The target is the methyl-accepting transducer domain-containing protein from Helicobacter, and the binder is a 79-residue minibinder.

Target sequence: MNTSIHQTQTLHTNAIHIEAVGEVSERSKEVVTQTQNISSIVLVIQDITAQTNLLALNAAIEAARAGEHGRGFAVVADEVRKLAERTSKSLNEIEANINILVENIDKTMSEIVRQSEDIEQINKSISDLESSNNNNTQAATSTHQITQQIQNLTNSINKNLEGKKF

Starting binder: MSVDEFMDFFENVDFDNLTDEEEAEFFKKAAEFFSELSDEDDDDGGNSLNQLQKWVKALILFPIVVQKFKIWVKFRKKS

Structure prediction before any mutation:
């Protein structure tokens, strides 16, 4: 009974692939966790940015109350409001990119599941091939035995014919 | 001016004793600082996170600037 070198190499390669799938799955879970941490930080910064934008509005009111002495401060308040608005837009873009990253991670995890299922099917096919190879080996053995019986019978016939000289 | 340089400038100003000319110069520099931060964003692709960090640091600094301005206005009203 012989297992082909090709079948053995495929089983070894499948074991390496299964380990790699597990490593990708673990790394994907770590990236999701990191993405969640980043999202929490973005929310805190969005809150700070919104509070600072409102503070800049109130600062403009305080500048008006100070008359001429508030004119320079009013310019600072306006520039801070502009900066807060740009920061908010940048944070919205970061949040959008985080959502895309999460979607891509979900797709990667789904592919991992499919790869595991495909590997399982390949292993079942190898098992079926092993069974078929064993059946072929048994058939070859039986054929050899029949051939030997035919040879033995042929020898007996030849001995009987010699006895009759013919 | 970097955020760290602005913080040093801001911490070393004695708001209790500013003349009108010194006050105008201070707020002019502060306005330029925030305006220049807002204008920095373009061709740094790989440094976008660093730029956001600078912006957030500057935004966190602003409440302190407001507090100092309120103290300065109260000082002027006593005269």
């Amino acid at each position: 009974m012989n297992t082909s070198i090709h079948q053995t190499q495929t089983l070894h390669t499948n074991a390496i692939h299964i380990e790699a799938v597990g490593e990708v799955s673990e790394r994907s879970k770590e990236v999701v966790t990191q993405t969640q941490n980043i999202s929490s930080i973005v929310l805190v910064i969005q809150d700070i940015t919104a509070q600072t934008n409102l503070l800049a509005l109130n600062a403009a009111i305080e500048a008006a109350r100070a008359g001429e002495h508030g004119r320079g401060f009013a310019v600072v308040a306006d520039e801070v409001r502009k900066l807060a608005e740009r920061t908010s837009k940048s944070l919205n873009e970061i949040e959008a990119n985080i959502n895309i990253l999460v979607e891509n991670i979900d797709k990667t995890m789904s592919e991992i599941v499919r790869q595991s299922e495909d590997i399982e099917q390949i292993n079942k096919s190898i098992s079926d091939l092993e069974s078929s190879n064993n059946n072929n080996t048994q058939a070859a053995t039986s054929t050899h035995q029949i051939t030997q019986q035919i040879q033995n019978l042929t020898n007996s016939i030849n001995k009987n014919l010699e006895g009759k000289k013919f | 001016m970097s955020v760290d340089e602005f913080m040093d400038f801001f911490e070393n100003v004695d708001f209790d004793n500013l003349t009108d000319e010194e006050e105008a110069e201070f707020f002019k520099k502060a306005a330029e600082f925030f305006s220049e931060l807002s204008d920095e964003d373009d061709d740094d692709g790989g440094n976008s996170l660093n730029q956001l960090q600078k912006w957030v640091k500057a935004l966190i600094l602003f409440p302190i600037v407001v507090q100092k301005f309120k103290i300065w206005v109260k000082f002027r009203k006593k005269s």

The structures here are computed, and so are the effects on binding, which are plausible but remain predictions rather than measurements.

The first mutant carried Leu59Ile + Ile60Phe, both in helix 3 of the binder. Binding after these edits was predicted to be worse than that of the incumbent, here the starting design. Leu59 had lain against the target's Thr52, Leu83, Ala84 and Thr87. Ile59 kept the two threonines and reached Thr49, but lost Leu83 and Ala84. Phe60 settled on the target's Ile48, which Ile60 had only grazed. In helix 2, the binder's Phe27 and Ala30 both let go of the target's Val76. The lost nonpolar contacts probably outweighed what Phe60 gained, though the two edits were not separated. The starting design stayed the incumbent.

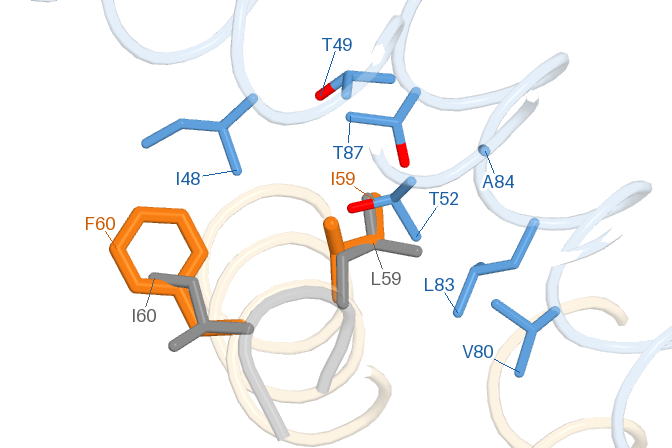
Leu59Ile + Ile60Phe beside the target's Ile48, Thr49, Thr52, Val80, Leu83, Ala84 and Thr87, with old side chains gray, new ones orange and target residues blue. Throughout, dashed lines are the polar contacts of just the one model drawn; the text counts only contacts that most of the models share.

Next came Ala30His + Ser35Pro, both in helix 2. If I had to sum up the pair in a word, it would be "worse", and by a large predicted margin. In the incumbent, Ala30 sat on the target's Val76 and Ser35 on its Glu79. The mutant could not be placed on the target with any confidence, so there are no new contacts to compare. Proline tends to disrupt a helix, which may be part of the trouble, but histidine replacing a small nonpolar residue could be as well. The incumbent was unchanged.

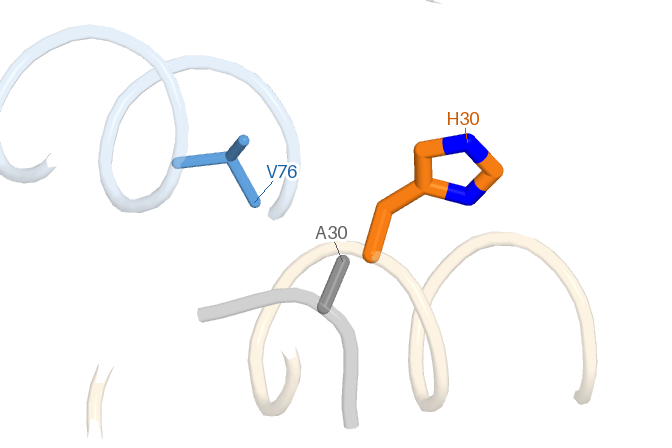
Close-up of Ala30His near the target's Val76.

The following mutant paired Phe34Val in helix 2 with Phe62Met in helix 3. Here is what the edits were predicted to do to this binder: they lowered its affinity a great deal. Phe34 had rested on the target's Val76, Glu79 and Val80. Phe62 had been buried among Thr52, Leu55, Ala56, Ala59, Phe73, Val76, Ala77 and Val80, the broadest set of contacts in the interface. With both rings gone, no reliable placement was found. Losing two aromatic side chains from a largely nonpolar surface is a likely cause, but the share of each is unknown. The incumbent stood.

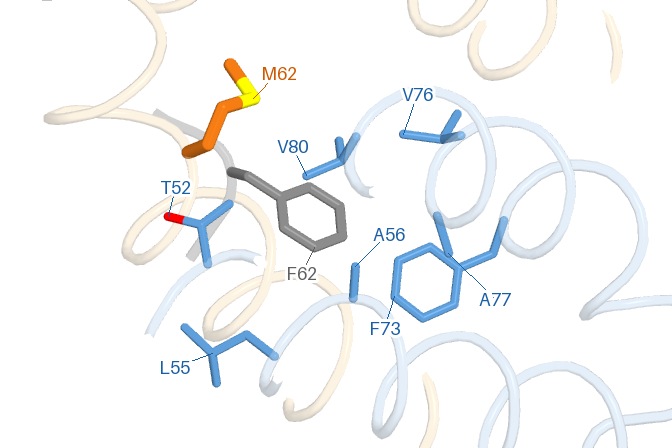
Close-up of Phe62Met with the target's Thr52, Leu55, Ala56, Phe73, Val76, Ala77 and Val80.

Mutant Phe34Gly + Val56Ile; the target binding was predicted to be strongly diminished. Glycine has no side chain with which to replace Phe34's contacts with the target's Val76, Glu79 and Val80. Val56, in helix 3, had only skimmed the target's Ile45 and Thr87, and isoleucine there is a modest enlargement. Once more the mutant had no trustworthy bound position. The emptied position 34 is the likelier culprit, though the edits came together. The incumbent carried on.

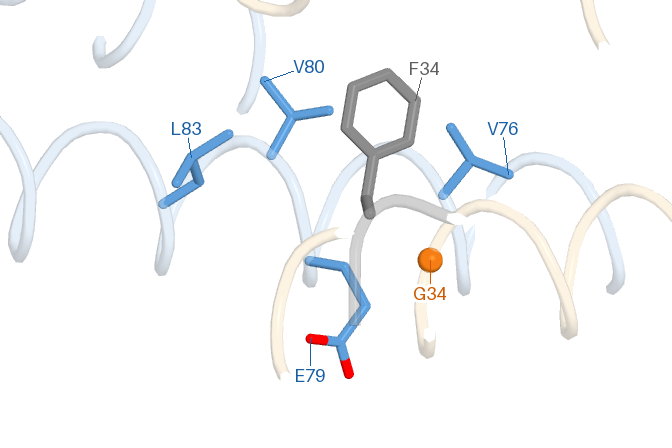
Close-up of Phe34Gly with the target's Val76, Glu79, Val80 and Leu83.

Leu52Tyr + Pro63Leu changed two helix 3 residues. The consequence of these edits was much weakened binding, as far as the prediction goes. In the incumbent, Leu52 touched the target's Leu91, and Pro63 touched its Leu55. The mutant's position on the target was too uncertain to read. Tyrosine brings a polar hydroxyl toward a nonpolar neighbor, which may not suit it, but leucine at 63 is nonpolar too, so the contacts alone don't explain the result. The incumbent remained.

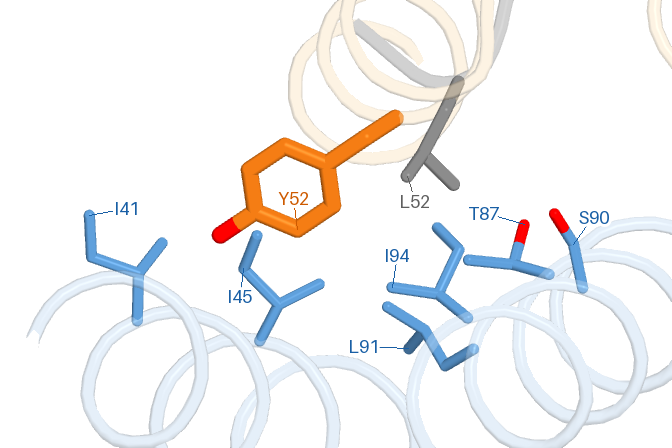
Close-up of Leu52Tyr, laid onto the earlier design's pose, with the target's Ile41, Ile45, Thr87, Ser90, Leu91 and Ile94.

Position 52 was edited again in Ala30Gly + Leu52Phe. Binding after these edits was predicted to be worse than the incumbent's. Phe52 actually spread over more of the target than Leu52 had, meeting Ile45, Thr87, Ser90, Leu91 and Ile94. Ser38 and the backbone of Leu59 also gained hydrogen bonds, to the target's Arg86 and Thr52. Against that, Gly30 only brushed Val76, Phe27 lost Val76, and Leu37 lost Leu83. The likely reason is that helix 2 gave up nonpolar contact that the gains in helix 3 did not repay. The incumbent was kept.

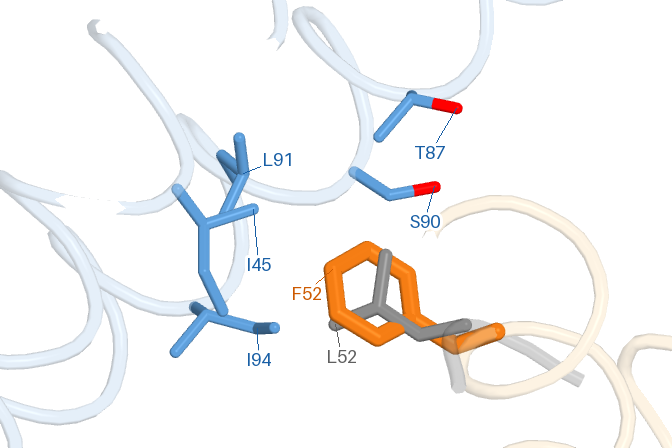
Close-up of Leu52Phe with the target's Ile45, Thr87, Ser90, Leu91 and Ile94.

Trp55Phe + Leu59Met followed, both in helix 3. Summed up in a word, the predicted effect was "worse". Trp55 had covered the target's Leu83, Arg86 and Thr87. Phe55 left Arg86 and moved onto Thr49, Thr52, Leu83, Ala84 and Thr87, largely the patch Leu59 had held, while Met59 shifted to Ile48. Val65 gained the target's Phe73, but Phe27 and Ala30 lost Val76, and Phe34 lost Glu79. The thinner contact from helix 2 may account for the drop, though neither edit can be blamed alone. The incumbent held.

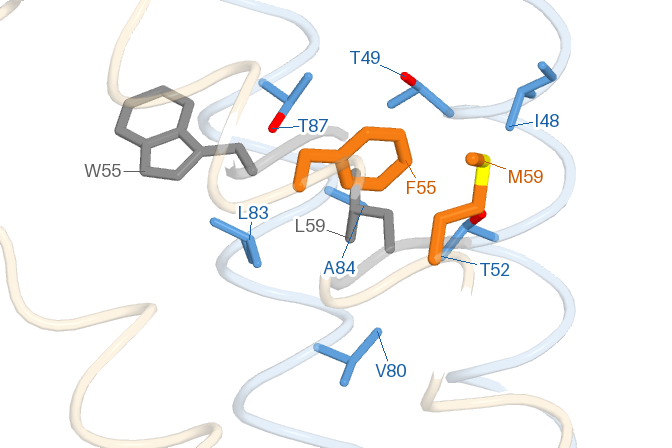
Close-up of Trp55Phe + Leu59Met with the target's Ile48, Thr49, Thr52, Val80, Leu83, Ala84 and Thr87.

The next mutant combined Leu37Val in helix 2 with Trp55Glu in helix 3. Here is what the prediction says they did: they raised affinity. Val37 kept Leu37's contact with the target's Leu83. Glu55 also stayed on Leu83, and it formed a salt bridge with Arg86 and a hydrogen bond to Thr87, while Leu59 additionally reached Thr49. Placing a negative charge beside the target's positive Arg86 is the probable source of the gain, though the edits were not tested apart. This mutant became the new incumbent, with Val37 and Glu55 carried forward.

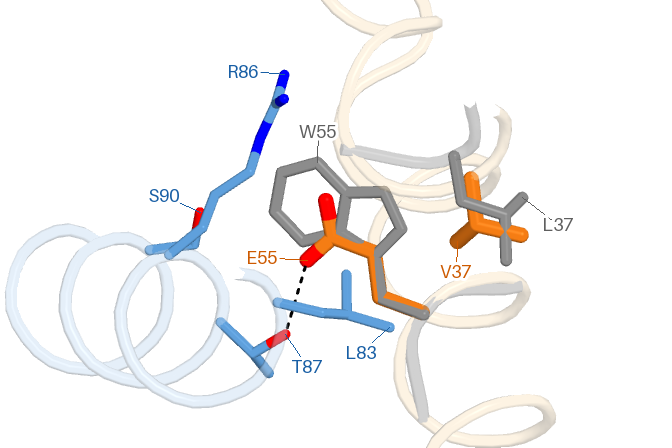
Close-up of Trp55Glu + Leu37Val with the target's Leu83, Arg86, Thr87 and Ser90.

Mutant Phe34Ile + Val37Ile; the target binding was predicted to be sharply diminished. Both residues lie in helix 2. Ile34 touched the target's Glu79 and Val80 but lost Val76, and Ala30 lost Val76 too. Ile37 stayed on Leu83. Val56 gained Ile45, and the backbone of Leu59 gained a hydrogen bond to Thr52. Losing the aromatic ring at 34 is a reasonable suspect, yet the contact changes look small for so large a fall. The incumbent stayed in place.

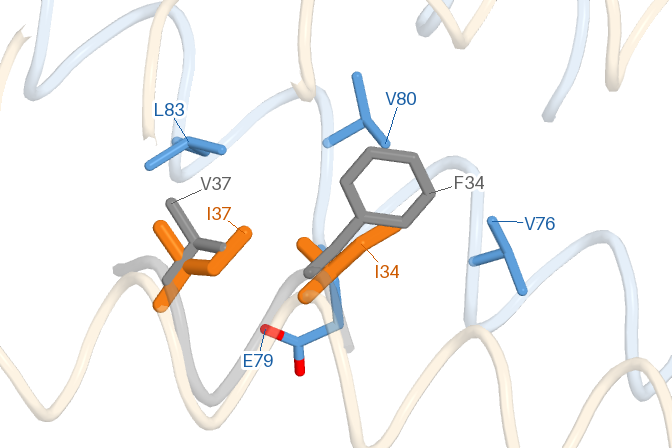
Close-up of Phe34Ile + Val37Ile with the target's Val76, Glu79, Val80 and Leu83.

Glu40Ala + Val66Glu joined a loop edit to one in helix 3. Its consequence was binding predicted to be about the same. Glu40 had no steady partner on the target, and Ala40 merely grazed Arg86. Val66 had sat on the target's Leu55 and Phe73. Glu66 kept Phe73, lost Leu55 and came close to the target's Glu62, a like charge. That repulsion was presumably mild or offset elsewhere. Neither edit was carried forward.

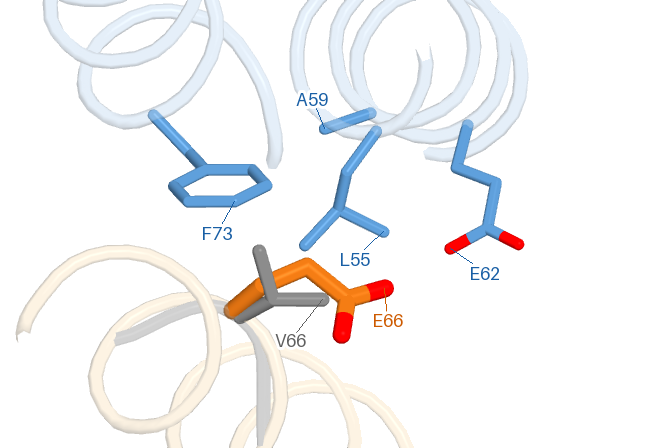
Close-up of Val66Glu with the target's Leu55, Ala59, Glu62 and Phe73.

Then came Phe10Leu + Phe34Tyr, in helices 1 and 2. Binding after these edits was predicted to be better than the incumbent's. Residue 10 had no steady target contact before or after. Tyr34 kept Phe34's contacts with the target's Val76 and Val80 and added Leu83. Elsewhere, Val56 gained Ile45 and Arg76 gained a hydrogen bond to His69, while Ser35 lost Glu79. Tyrosine keeps the aromatic ring and adds a hydroxyl, which plausibly helped, but Leu10 cannot be ruled out as a contributor. Both edits entered the new incumbent.

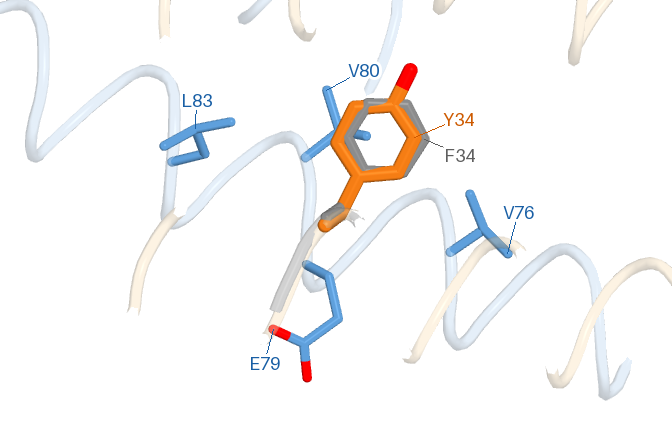
Close-up of Phe34Tyr with the target's Val76, Glu79, Val80 and Leu83.

Asn47Ile + Val66Glu returned to position 66 and added a loop edit. In a word, the pair was "neutral", by prediction. Asn47 had no steady contact, whereas Ile47 lay on the target's Glu93 and Ile94. Glu66 this time kept both Leu55 and Phe73, again with the target's Glu62 close by. The new contact at 47 may have balanced that like-charge pairing, but this mutant can't show it. The incumbent was left as it was.

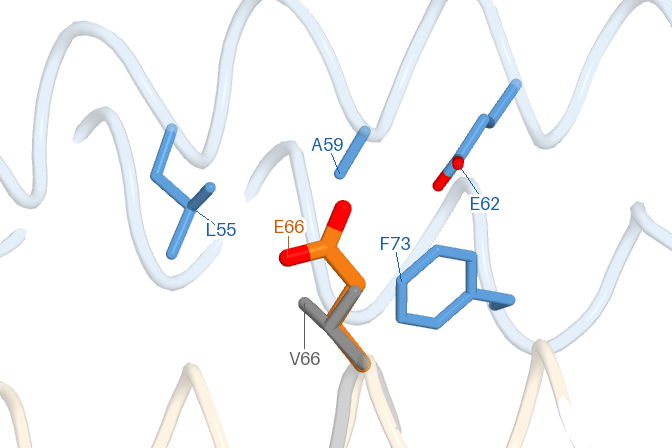
Close-up of Val66Glu with the target's Leu55, Ala59, Glu62 and Phe73.

Glu40Ala + Asn47Ile changed two loop residues. Here is what they were predicted to do to this binder: they left its affinity about the same. In this incumbent Glu40 formed a salt bridge with the target's Arg86, which Ala40 only skirted. Ile47 gained Ser90, Glu93 and Ile94. A lost charge pair and a gained nonpolar contact may have offset each other. Neither edit was kept.

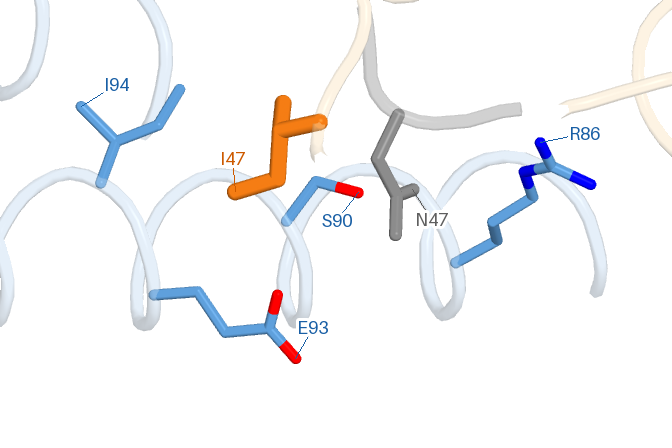
Close-up of Asn47Ile with the target's Arg86, Ser90, Glu93 and Ile94.

Mutant Phe26Tyr + Leu49Ala; the target binding was roughly preserved, according to the prediction. Phe26 is in helix 2 and Leu49 in helix 3, and neither the old nor the new side chains had a steady target contact. With nothing altered at the interface, little change is what one would expect. The incumbent continued.

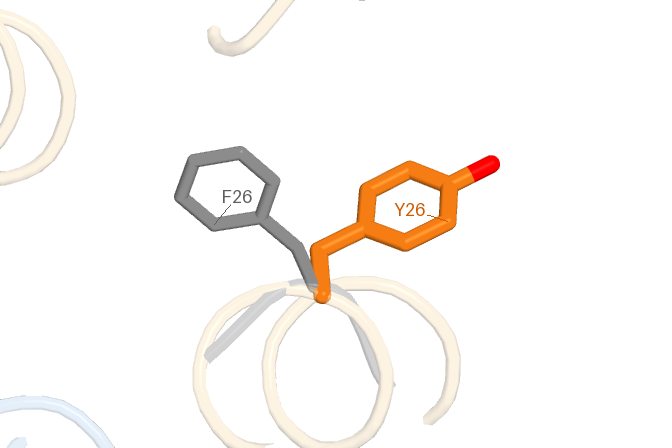
Close-up of Phe26Tyr, with no target residue close enough to be drawn.

Gln51Glu + Pro63Ser changed helix 3 twice more. The consequence was much weakened binding, again as predicted. Gln51 had barely met the target's Arg86, and Glu51 did not hold it either. Ser63 lost Pro63's contact with Leu55. Ala31 came away from Val75 and Val76, and Val56 from Ile45. A small polar serine is a poor substitute beside leucine, which may have contributed, though the edits were made together. The incumbent survived.

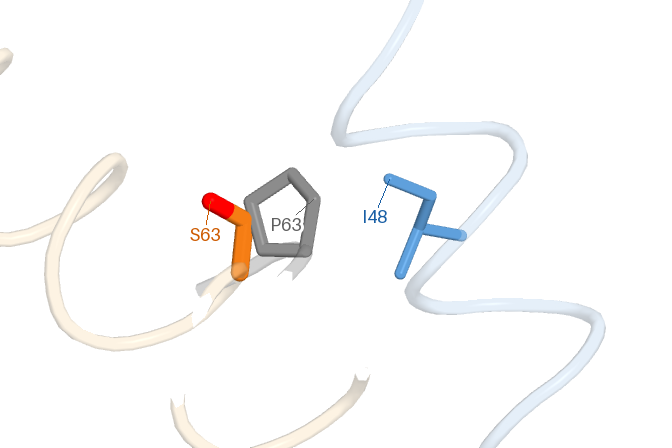
Close-up of Pro63Ser, with the old binder laid onto the new pose and the target's Ile48 drawn.

Asp42Pro + Asn47Ile went back to the loop. Binding after these edits was predicted to be on par with the incumbent's. Residue 42 had no steady contact as aspartate or as proline. Ile47 again found the target's Glu93 and Ile94, apparently without much benefit. The incumbent was not replaced.

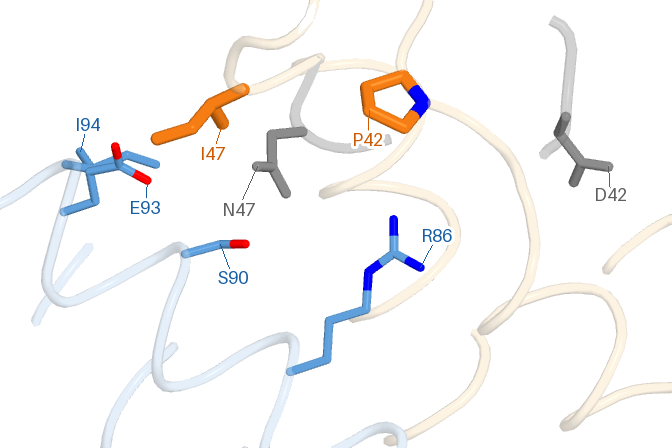
Close-up of Asn47Ile + Asp42Pro with the target's Arg86, Ser90, Glu93 and Ile94.

Glu55Gln + Leu59Lys altered two helix 3 contact residues. The word for it is "worse", with a large predicted loss. Glu55 had touched Leu83, paired with Arg86 and hydrogen-bonded to Thr87. Leu59 had covered Thr52, Leu83, Ala84 and Thr87. No dependable placement of the mutant emerged. Glutamine gives up the charge that complements Arg86, and lysine puts a charge where a nonpolar side chain had been, so either could be responsible. The incumbent stood.

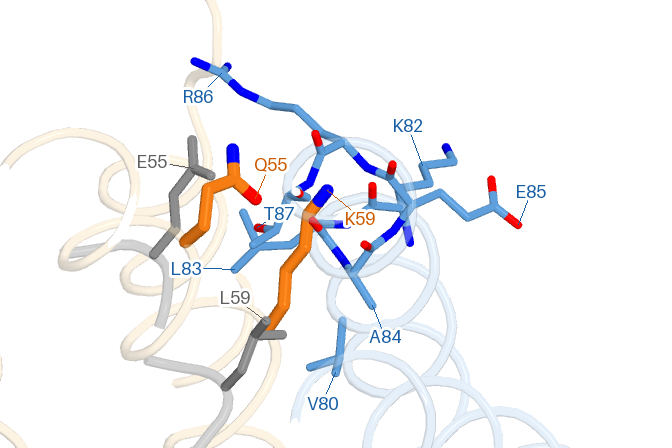
Close-up of Leu59Lys + Glu55Gln, laid onto the earlier design's pose, with the target's Val80, Lys82, Leu83, Ala84, Glu85, Arg86 and Thr87.

The best design overall was therefore the one carrying Phe10Leu, Phe34Tyr, Leu37Val and Trp55Glu, predicted to bind better than the start.

Final binder: MSVDEFMDFLENVDFDNLTDEEEAEFFKKAAEFYSEVSDEDDDDGGNSLNQLQKEVKALILFPIVVQKFKIWVKFRKKS

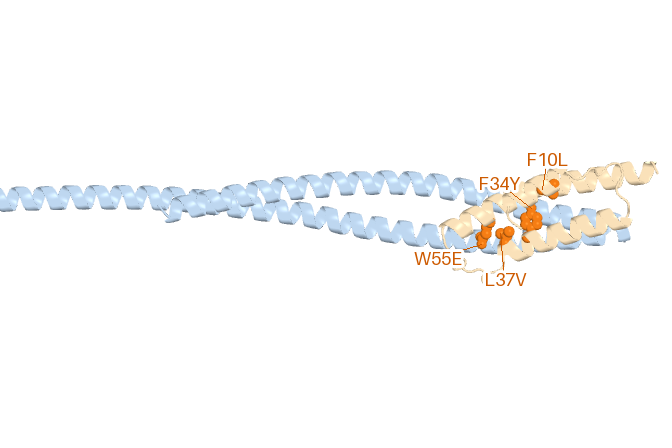
The whole final complex, with the target pale blue, the binder pale orange and the side chains that differ from the start shown as orange spheres.

Taken together, the predictions favor a binder that lays two helices on this target, with nonpolar side chains over its nonpolar surface and a negative charge at Arg86. Position 34 favors an aromatic residue: tyrosine was in a better mutant, while valine, glycine and isoleucine were all in much worse ones. Phe62 has the widest contact and is best left alone, though its one replacement came with a change at 34. Leucine is favored at 59, since isoleucine, methionine and lysine all appeared in losing mutants. Position 55 favors glutamate over tryptophan, phenylalanine or glutamine, with the caution that every edit there had a partner. Proline at 63, leucine at 52 and alanine at 30 also look worth keeping, as each replacement coincided with a loss. The loop positions 40, 42 and 47 seem tolerant, as does 66, even to a glutamate near the target's Glu62. What to avoid is shrinking the aromatic side chains, placing a positive charge at 59, and assuming that more contact means better binding: Phe52 and Ile47 both gained contacts without a predicted improvement.